# Designing a minibinder against a Rhabditida PID domain

The surface covered by the binder consisted mostly of β-strands, with an exposed strand edge, a hydrophobic patch beside it and a rim rich in arginine and lysine. It belonged to a PID domain-containing protein from Rhabditida. The 64-residue binder paired one strand with the exposed edge and laid its first helix across the patch, with a second helix at the margin.

Target sequence: MGLFNKGTSTSYFFVWYLGSKEANGIRGHSAALPAMRYLLNDSFTRTPNKATLQVSDNGLKLTQTLPIMCKNGRIKSRRVKLQIAANSITYSMIGEAPFDDIIAVIIVTNNPEMSSPIHVHCYRCDNNETTRLLYDSIQEIR

Starting binder sequence: EPEYNVVLEIEDLDDDEEEVFDDPEEVKSALRTLIDTLEATGMQTRKEQRLYRRARRFLRRLSQ

Modelled complex:
Amino acid sequence: MGLFNKGTSTSYFFVWYLGSKEANGIRGHSAALPAMRYLLNDSFTRTPNKATLQVSDNGLKLTQTLPIMCKNGRIKSRRVKLQIAANSITYSMIGEAPFDDIIAVIIVTNNPEMSSPIHVHCYRCDNNETTRLLYDSIQEIR
Amino acid sequence: EPEYNVVLEIEDLDDDEEEVFDDPEEVKSALRTLIDTLEATGMQTRKEQRLYRRARRFLRRLSQ
């Protein structure tokens, strides 16, 4: 056996995180579309948060800087990382033009306390080409 | 002990990495994002549950 390479690469994408919304089902266009539309519309009323999305064999990692309230009443920025296992991803789709710079991903949590464990997460990229690269990366780890 | 497939981690920033949230509208938007992020996990720990409650309370105060 020759050289052992890291068998996977980690791809990094700069995105705007549009948020998450309950999905209408586990997979499929019709399961994702209503939530995707809601998040897109929400993005017109408030500025989405900038984020880094890492894609690897282990899944997705969304890294954001967000305000956290301290005990003393001050707001302190913290790095918030959301790690999503690859096997929780059931579906992804790119938006229709002119919103083909948006990708929606259905994620199913295994938390038994959630009454609604199926959510769409949406990310906006710089352009359609970047969105396609992100989509392809996600399809490879599913 | 369950292994969760969606997990939240919160890390301190270095002193020179601190971002300032000066604009009240930016703070409200970022708090909404934090709330969405926590809801996506289902708030698997007591720490996440407390953070969620504080974030919602603070957002409510800013929206009055």

All structures and effects described here came from computation, and none was measured experimentally. Each candidate was compared with the reference, the best design up to that point. Substitutions were always in the binder, and three-letter residue names denote the target unless marked otherwise.

## The polar contacts around the rim

The first candidate changed tyrosine 4 to threonine and aspartate 36 to histidine. The tyrosine had rested against Asn111, while the aspartate had formed a salt bridge with Arg46 and a hydrogen bond to Ser20. Predicted binding was essentially unchanged, and the starting design remained the reference. Threonine only grazed Asn110, and histidine lay against Gly19, still bonded to Ser20. A new salt bridge from the binder's Arg32 to Asp42 may have offset the lost one.

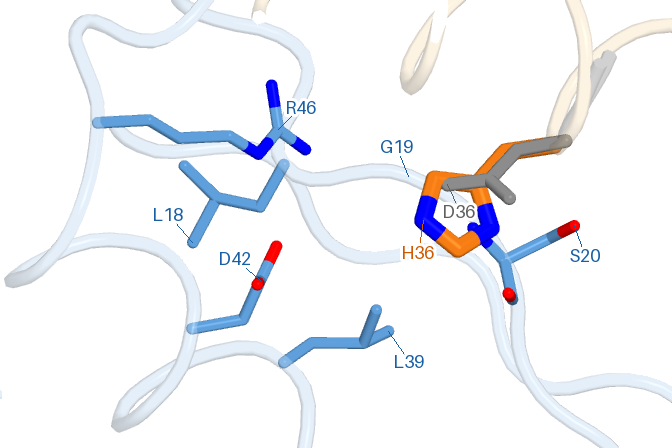
Aspartate 36 to histidine near Gly19, Ser20 and Arg46, with the old side chain in gray, the new one in orange and target residues in blue. Each close-up shows one of several predicted models, with close polar atoms joined by dashes; a bond that most other predictions lack is treated as absent in the text.

Next came glutamate 11 to aspartate and arginine 54 to leucine. The glutamate had made salt bridges with both Arg79 and Lys81, whereas the arginine had just brushed Met69 and Cys70. The modelled interface deteriorated, so the pair was discarded. Aspartate kept the backbone pairing but bridged only to Lys81, leucine found no stable partner, and several contacts of the first helix disappeared. Shorter reach at position 11 could have contributed, although the two effects were not separated.

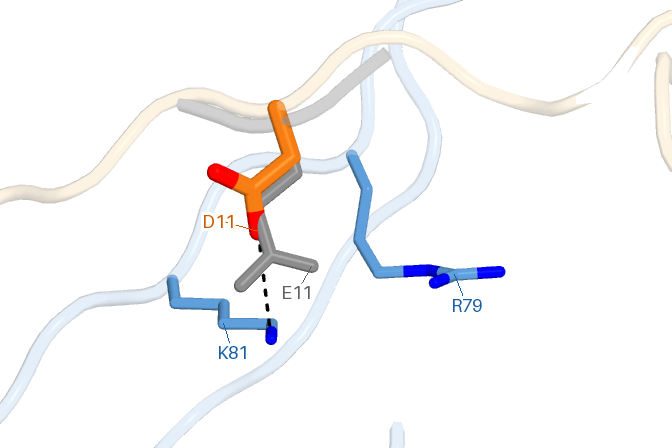
Glutamate 11 to aspartate beside Arg79 and Lys81.

Serine 29 to leucine was combined with arginine 54 to tyrosine. The serine had hydrogen-bonded to Arg46 and the backbone of Thr47, and the arginine had lain at the fringe by Met69. Predicted affinity fell sharply, and the candidate was rejected. Leucine merely leaned on Thr47, while tyrosine packed against Met69 and bonded to its backbone. The binder's Thr33 also lost its bond to Arg46. A bulky side chain without a hydroxyl probably suited the polar loop poorly, though the tyrosine may have shared responsibility.

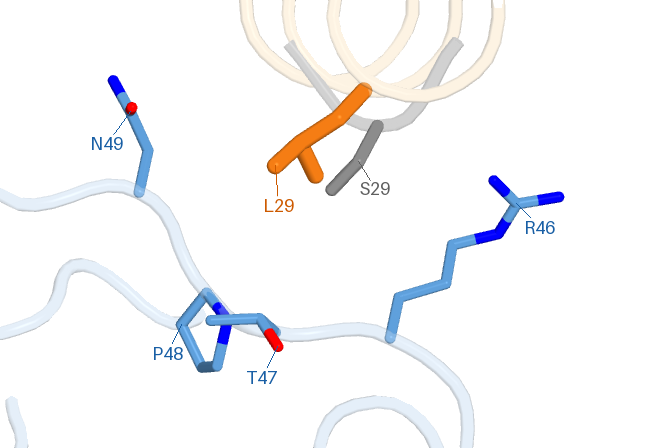
Serine 29 to leucine beside Arg46, Thr47, Pro48 and Asn49.

Another candidate carried glutamate 9 to asparagine and glutamate 19 to threonine. The former glutamate had paired with Lys81 through the backbone, and the latter had touched Thr65 and bonded to Ser77. Predicted affinity held steady, leaving the reference in place. Asparagine preserved the pairing, as expected of a main-chain interaction. Threonine barely reached Ser77, suggesting that this loop contact mattered little.

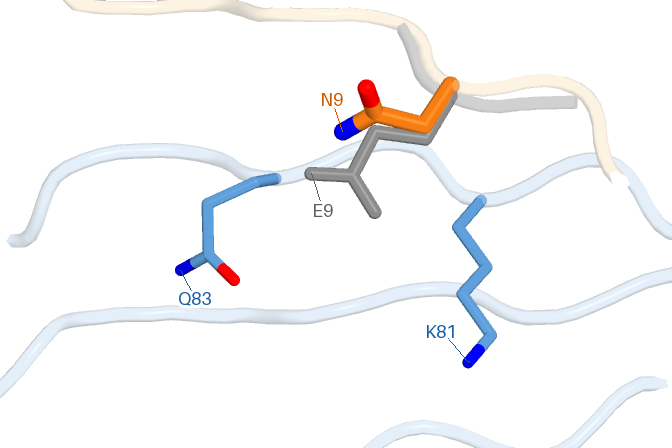
Glutamate 9 to asparagine near Lys81 and Gln83.

## The face of the first helix

Alanine 30 to glycine and threonine 33 to serine each removed a methyl group. The alanine had sat against Pro67, and the threonine had contacted Tyr17, Asn49 and Leu66 while hydrogen-bonding to Arg46. Predicted binding was improved, and this candidate became the reference. Glycine made only light contacts, while serine touched Asn49 and formed a hydrogen bond with Gln64. The binder's Ser29 let go of Arg46, and its Asp36 settled against Gly19. Smaller side chains may have let the helix seat more comfortably, but neither substitution was tested alone.

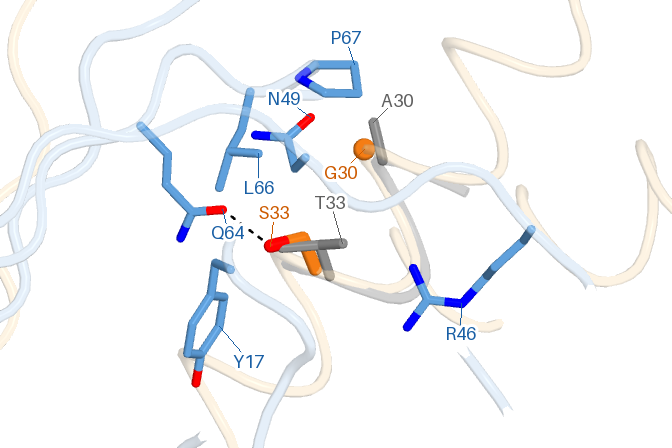
Threonine 33 to serine and alanine 30 to glycine, facing Asn49, Gln64, Leu66 and Pro67.

On this background, glutamate 3 to lysine accompanied leucine 34 to phenylalanine. The glutamate had bonded to Asn110 through its backbone, and the leucine had packed against Leu66 and Ile68. The modelled interface was no better or worse, and neither substitution was kept. Lysine retained the backbone bond. Phenylalanine additionally reached Val80, but the binder's Ile10 shifted from Val80 to Ile68, so the packing seemed to have been merely redistributed.

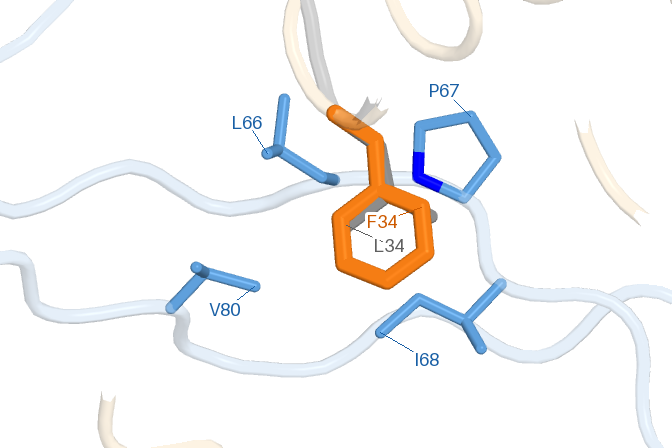
Leucine 34 to phenylalanine among Leu66, Pro67, Ile68 and Val80.

Glutamate 17 to glutamine was then paired with glycine 30 to alanine. The glutamate had formed a salt bridge with Arg79, and the glycine had skimmed Asn49, Leu66 and Pro67. Predicted binding was weaker, and the reference stood. Glutamine made no lasting contact, while the restored methyl group pressed on Pro67. Either the missing charge or crowding beneath the helix might have explained the loss.

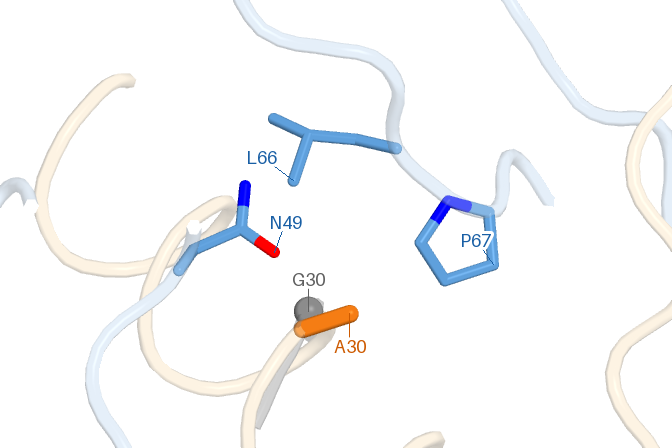
Glycine 30 to alanine next to Asn49, Leu66 and Pro67.

## The hydrophobic patch beside the strand

Leucine 8 to alanine and glutamate 17 to glycine shortened residues that had, respectively, packed against Val80 and bridged to Arg79. Predicted binding stayed level, and the pair was set aside. Alanine scarcely touched Lys81 and Leu82, glycine had no steady partner, and the binder's Glu11 shifted from Lys81 toward Arg78 and Arg79. The salt bridge from position 17 thus appeared dispensable, which pointed indirectly to alanine 30 as the liability in the preceding candidate.

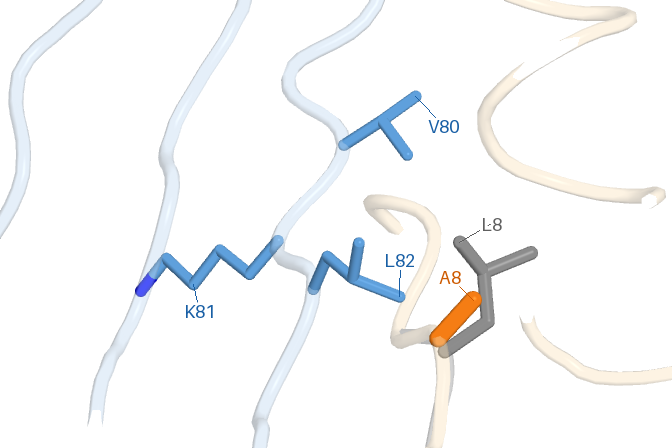
Leucine 8 to alanine beside Val80, Lys81 and Leu82.

The next substitutions were threonine 37 to leucine and phenylalanine 58 to alanine. The threonine had hydrogen-bonded to Gln64 and touched Leu82, while the phenylalanine had covered Met69 and Ile75. Predicted affinity rose, making this the new reference. Leucine packed against Tyr17 and Leu82, and alanine barely met Met69. The binder's Leu8 also reached Leu82, and its Asp36 gained a bond to the Ser20 backbone. Fuller hydrophobic packing was a plausible cause, although removing the aromatic ring may also have helped.

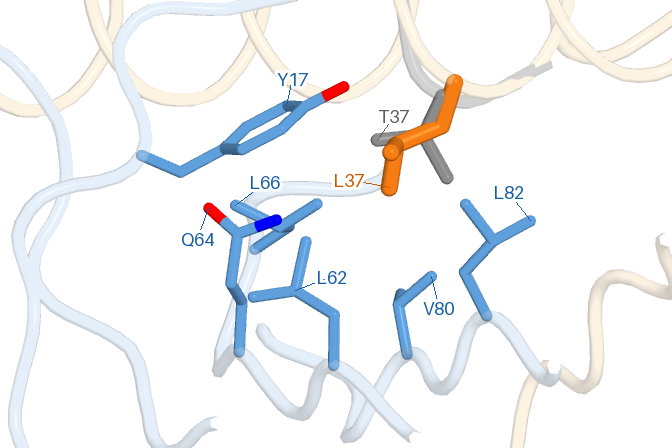
Threonine 37 to leucine among Tyr17, Gln64, Leu66 and Leu82.

Valine 7 to threonine and leucine 8 to isoleucine altered neighbors in the strand. The valine had paired with the Gln83 backbone, and the leucine had contacted Val80 and Leu82. No clear change in predicted binding followed, and the reference was retained. Threonine maintained the pairing, while isoleucine packed only against Val80. Both are β-branched residues that favor strands, which may have explained the tolerance.

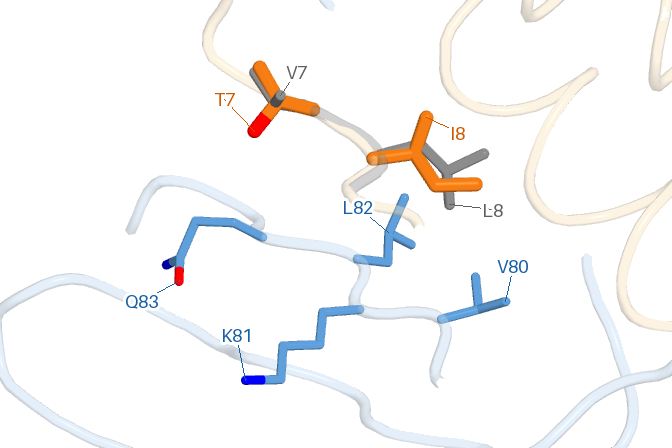
Leucine 8 to isoleucine and valine 7 to threonine along Val80, Lys81, Leu82 and Gln83.

## The loops and margins of the interface

Leucine 13 to isoleucine was tried with methionine 43 to phenylalanine. The leucine had lain along Arg78 and Arg79, whereas the methionine had no regular target contact. Predicted affinity was unaffected, so neither was carried forward. Isoleucine retained Arg78, and phenylalanine stayed clear of the target. Either aliphatic isomer could apparently rest on the nonpolar stem of an arginine.

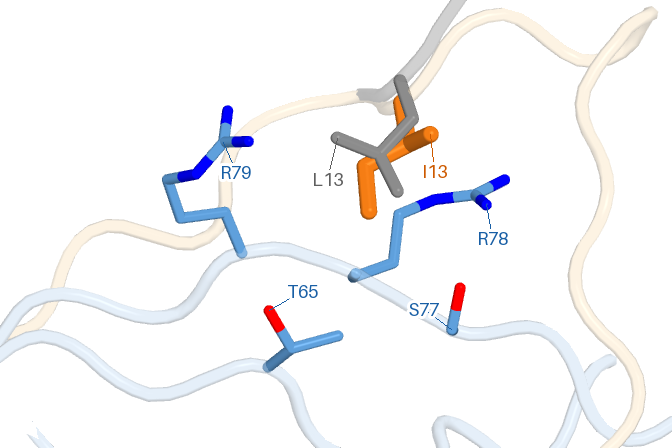
Leucine 13 to isoleucine near Ser77, Arg78 and Arg79.

A further candidate introduced glutamate 18 to alanine and valine 27 to leucine. The glutamate had bridged to Arg74, and the valine had touched Pro67. The modelled interface remained comparable, and the reference stayed. Alanine lost the bridge, while leucine extended to Ile75 and the binder's Leu31 gained Met69. These changes may have cancelled, or each may have been minor.

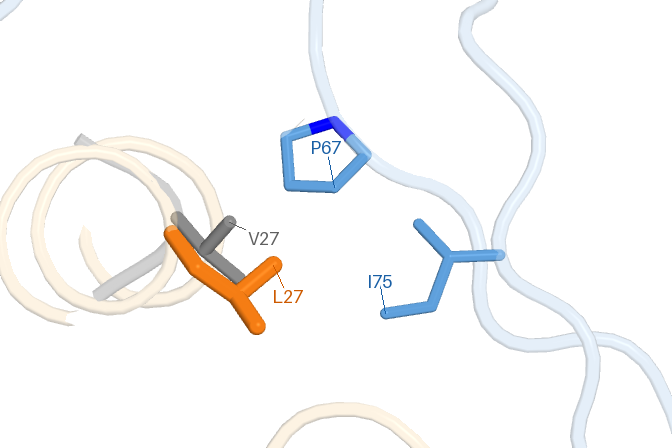
Valine 27 to leucine beside Pro67 and Ile75.

Leucine 13 to isoleucine and glutamate 18 to alanine were also tested together, replacing the residues that met Arg78, Arg79 and Arg74. Again predicted binding was unchanged, and the pair was dropped. Isoleucine contacted both Arg78 and Arg79, and alanine had no stable contact. With no new packing to compensate, the result suggested that the Arg74 bridge contributed little.

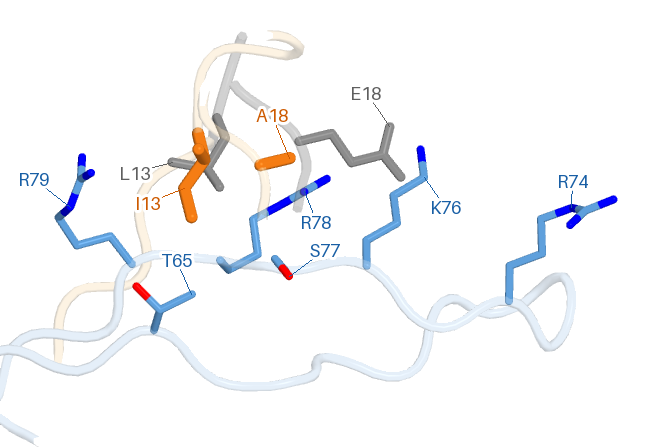
Leucine 13 to isoleucine and glutamate 18 to alanine, with Arg74, Arg78 and Arg79.

Leucine 8 to isoleucine recurred alongside arginine 54 to glutamine. The leucine had packed against Val80 and Leu82, and the arginine now lay against Met69 and Lys71. Predicted binding proved about as strong as before, leaving the reference intact. Isoleucine kept Val80 and glutamine kept Met69, so neither lost contact seemed essential.

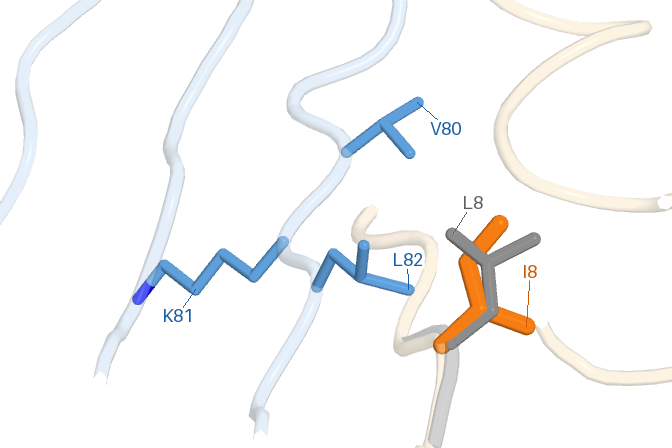
Leucine 8 to isoleucine next to Val80, Lys81 and Leu82.

Aspartate 36 to serine was likewise combined with arginine 54 to glutamine. The aspartate had touched Gly19 and hydrogen-bonded to Ser20, and the arginine had contacted Met69 and Lys71. Predicted affinity neither rose nor fell appreciably, and the candidate was not adopted. Serine retained only Gly19, and glutamine only Met69. The bonds to Ser20 may have been worth little more than bonds to water.

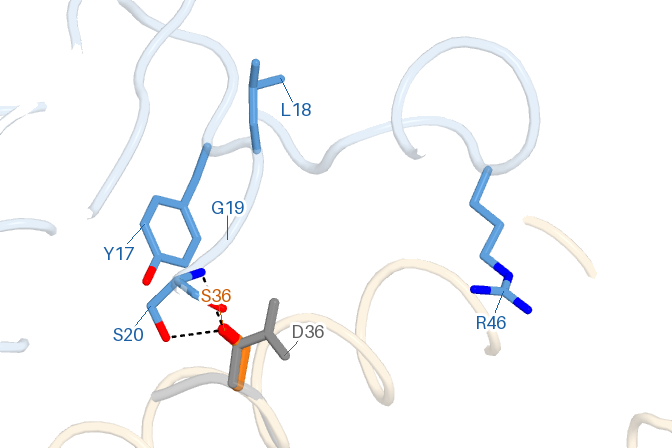
Aspartate 36 to serine near Gly19, Ser20 and Arg46.

Glutamate 17 to aspartate and glutamine 44 to leucine concerned two loops. In this reference the glutamate had no persistent partner, and the glutamine only brushed Asn111. The modelled interface was much the same, and both substitutions were left behind. Aspartate grazed Arg78 and leucine grazed Asn111, consistent with peripheral roles.

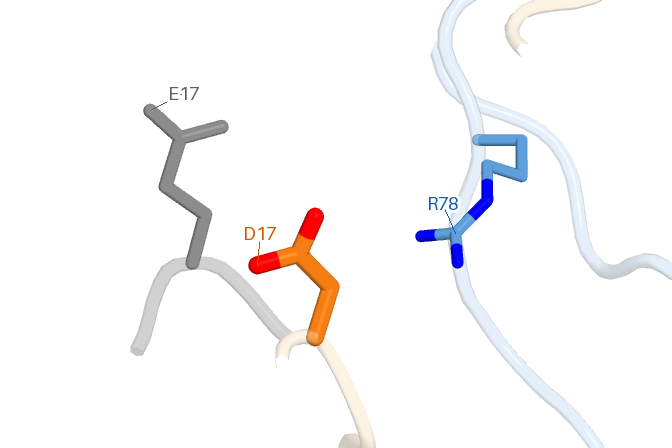
Glutamate 17 to aspartate near Arg78, with the old binder superimposed on the new pose.

Leucine 8 to phenylalanine was paired with glutamate 19 to aspartate. The leucine had spanned Val80 and Leu82, while the glutamate had hardly reached Ser77. Predicted binding showed no real change, so the reference was kept. Phenylalanine packed against Val80 alone, and aspartate lightly touched Ile75 and Ser77. The ring apparently found no additional pocket to fill.

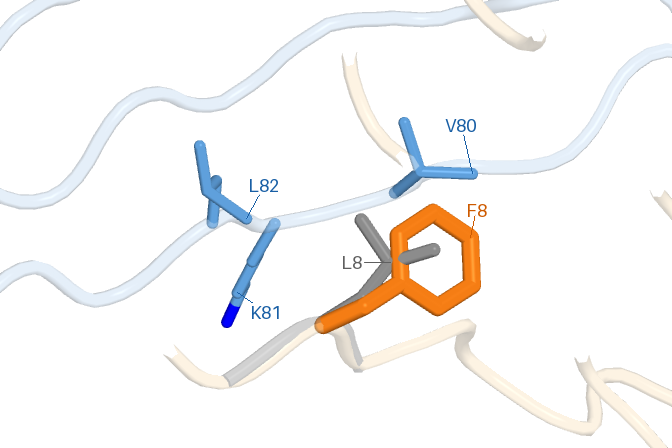
Leucine 8 to phenylalanine beside Val80, Lys81 and Leu82.

## What the target favors

The best design carried alanine 30 to glycine, threonine 33 to serine, threonine 37 to leucine and phenylalanine 58 to alanine. Its interface was modelled with confidence, and its predicted binding was stronger than that of the starting design.

Final binder sequence: EPEYNVVLEIEDLDDDEEEVFDDPEEVKSGLRSLIDLLEATGMQTRKEQRLYRRARRALRRLSQ

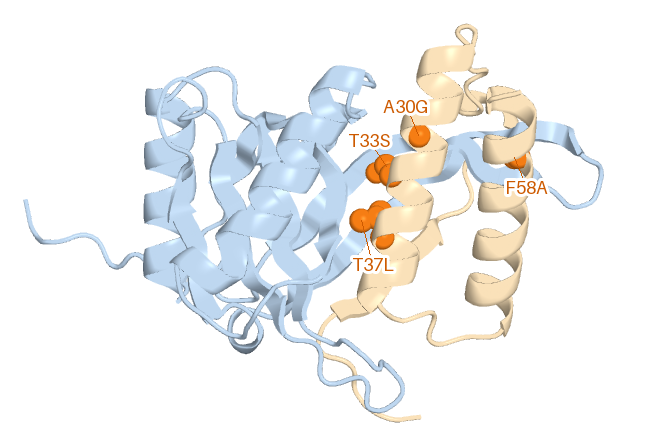
The final complex, with the target in pale blue, the binder in pale orange and the side chains that differ from the start as orange spheres.

The predictions favored a strand whose backbone at binder positions 5, 7, 9 and 11 paired with Ala85, Gln83, Lys81 and Arg79. Side chains at positions 7 to 9 could vary, whereas glutamate, long enough to reach both Arg79 and Lys81, was the safer choice at 11. Beneath the helix, they favored small residues, glycine at 30 and serine at 33, followed by hydrophobic ones: leucine or phenylalanine at 34 against Leu66 and Ile68, and leucine at 37 against Tyr17 and Leu82. Position 58 needed no aromatic ring alongside leucine 37, and the acidic residues at 17, 18 and 36 appeared replaceable.

Because substitutions came in pairs, the cautions remained inferences. The predictions argued against added bulk at binder position 30 and against leucine or tyrosine at 54, where arginine or glutamine served. Above all, they favored keeping a small hydrogen-bonding side chain at 29, facing the polar loop around Thr47.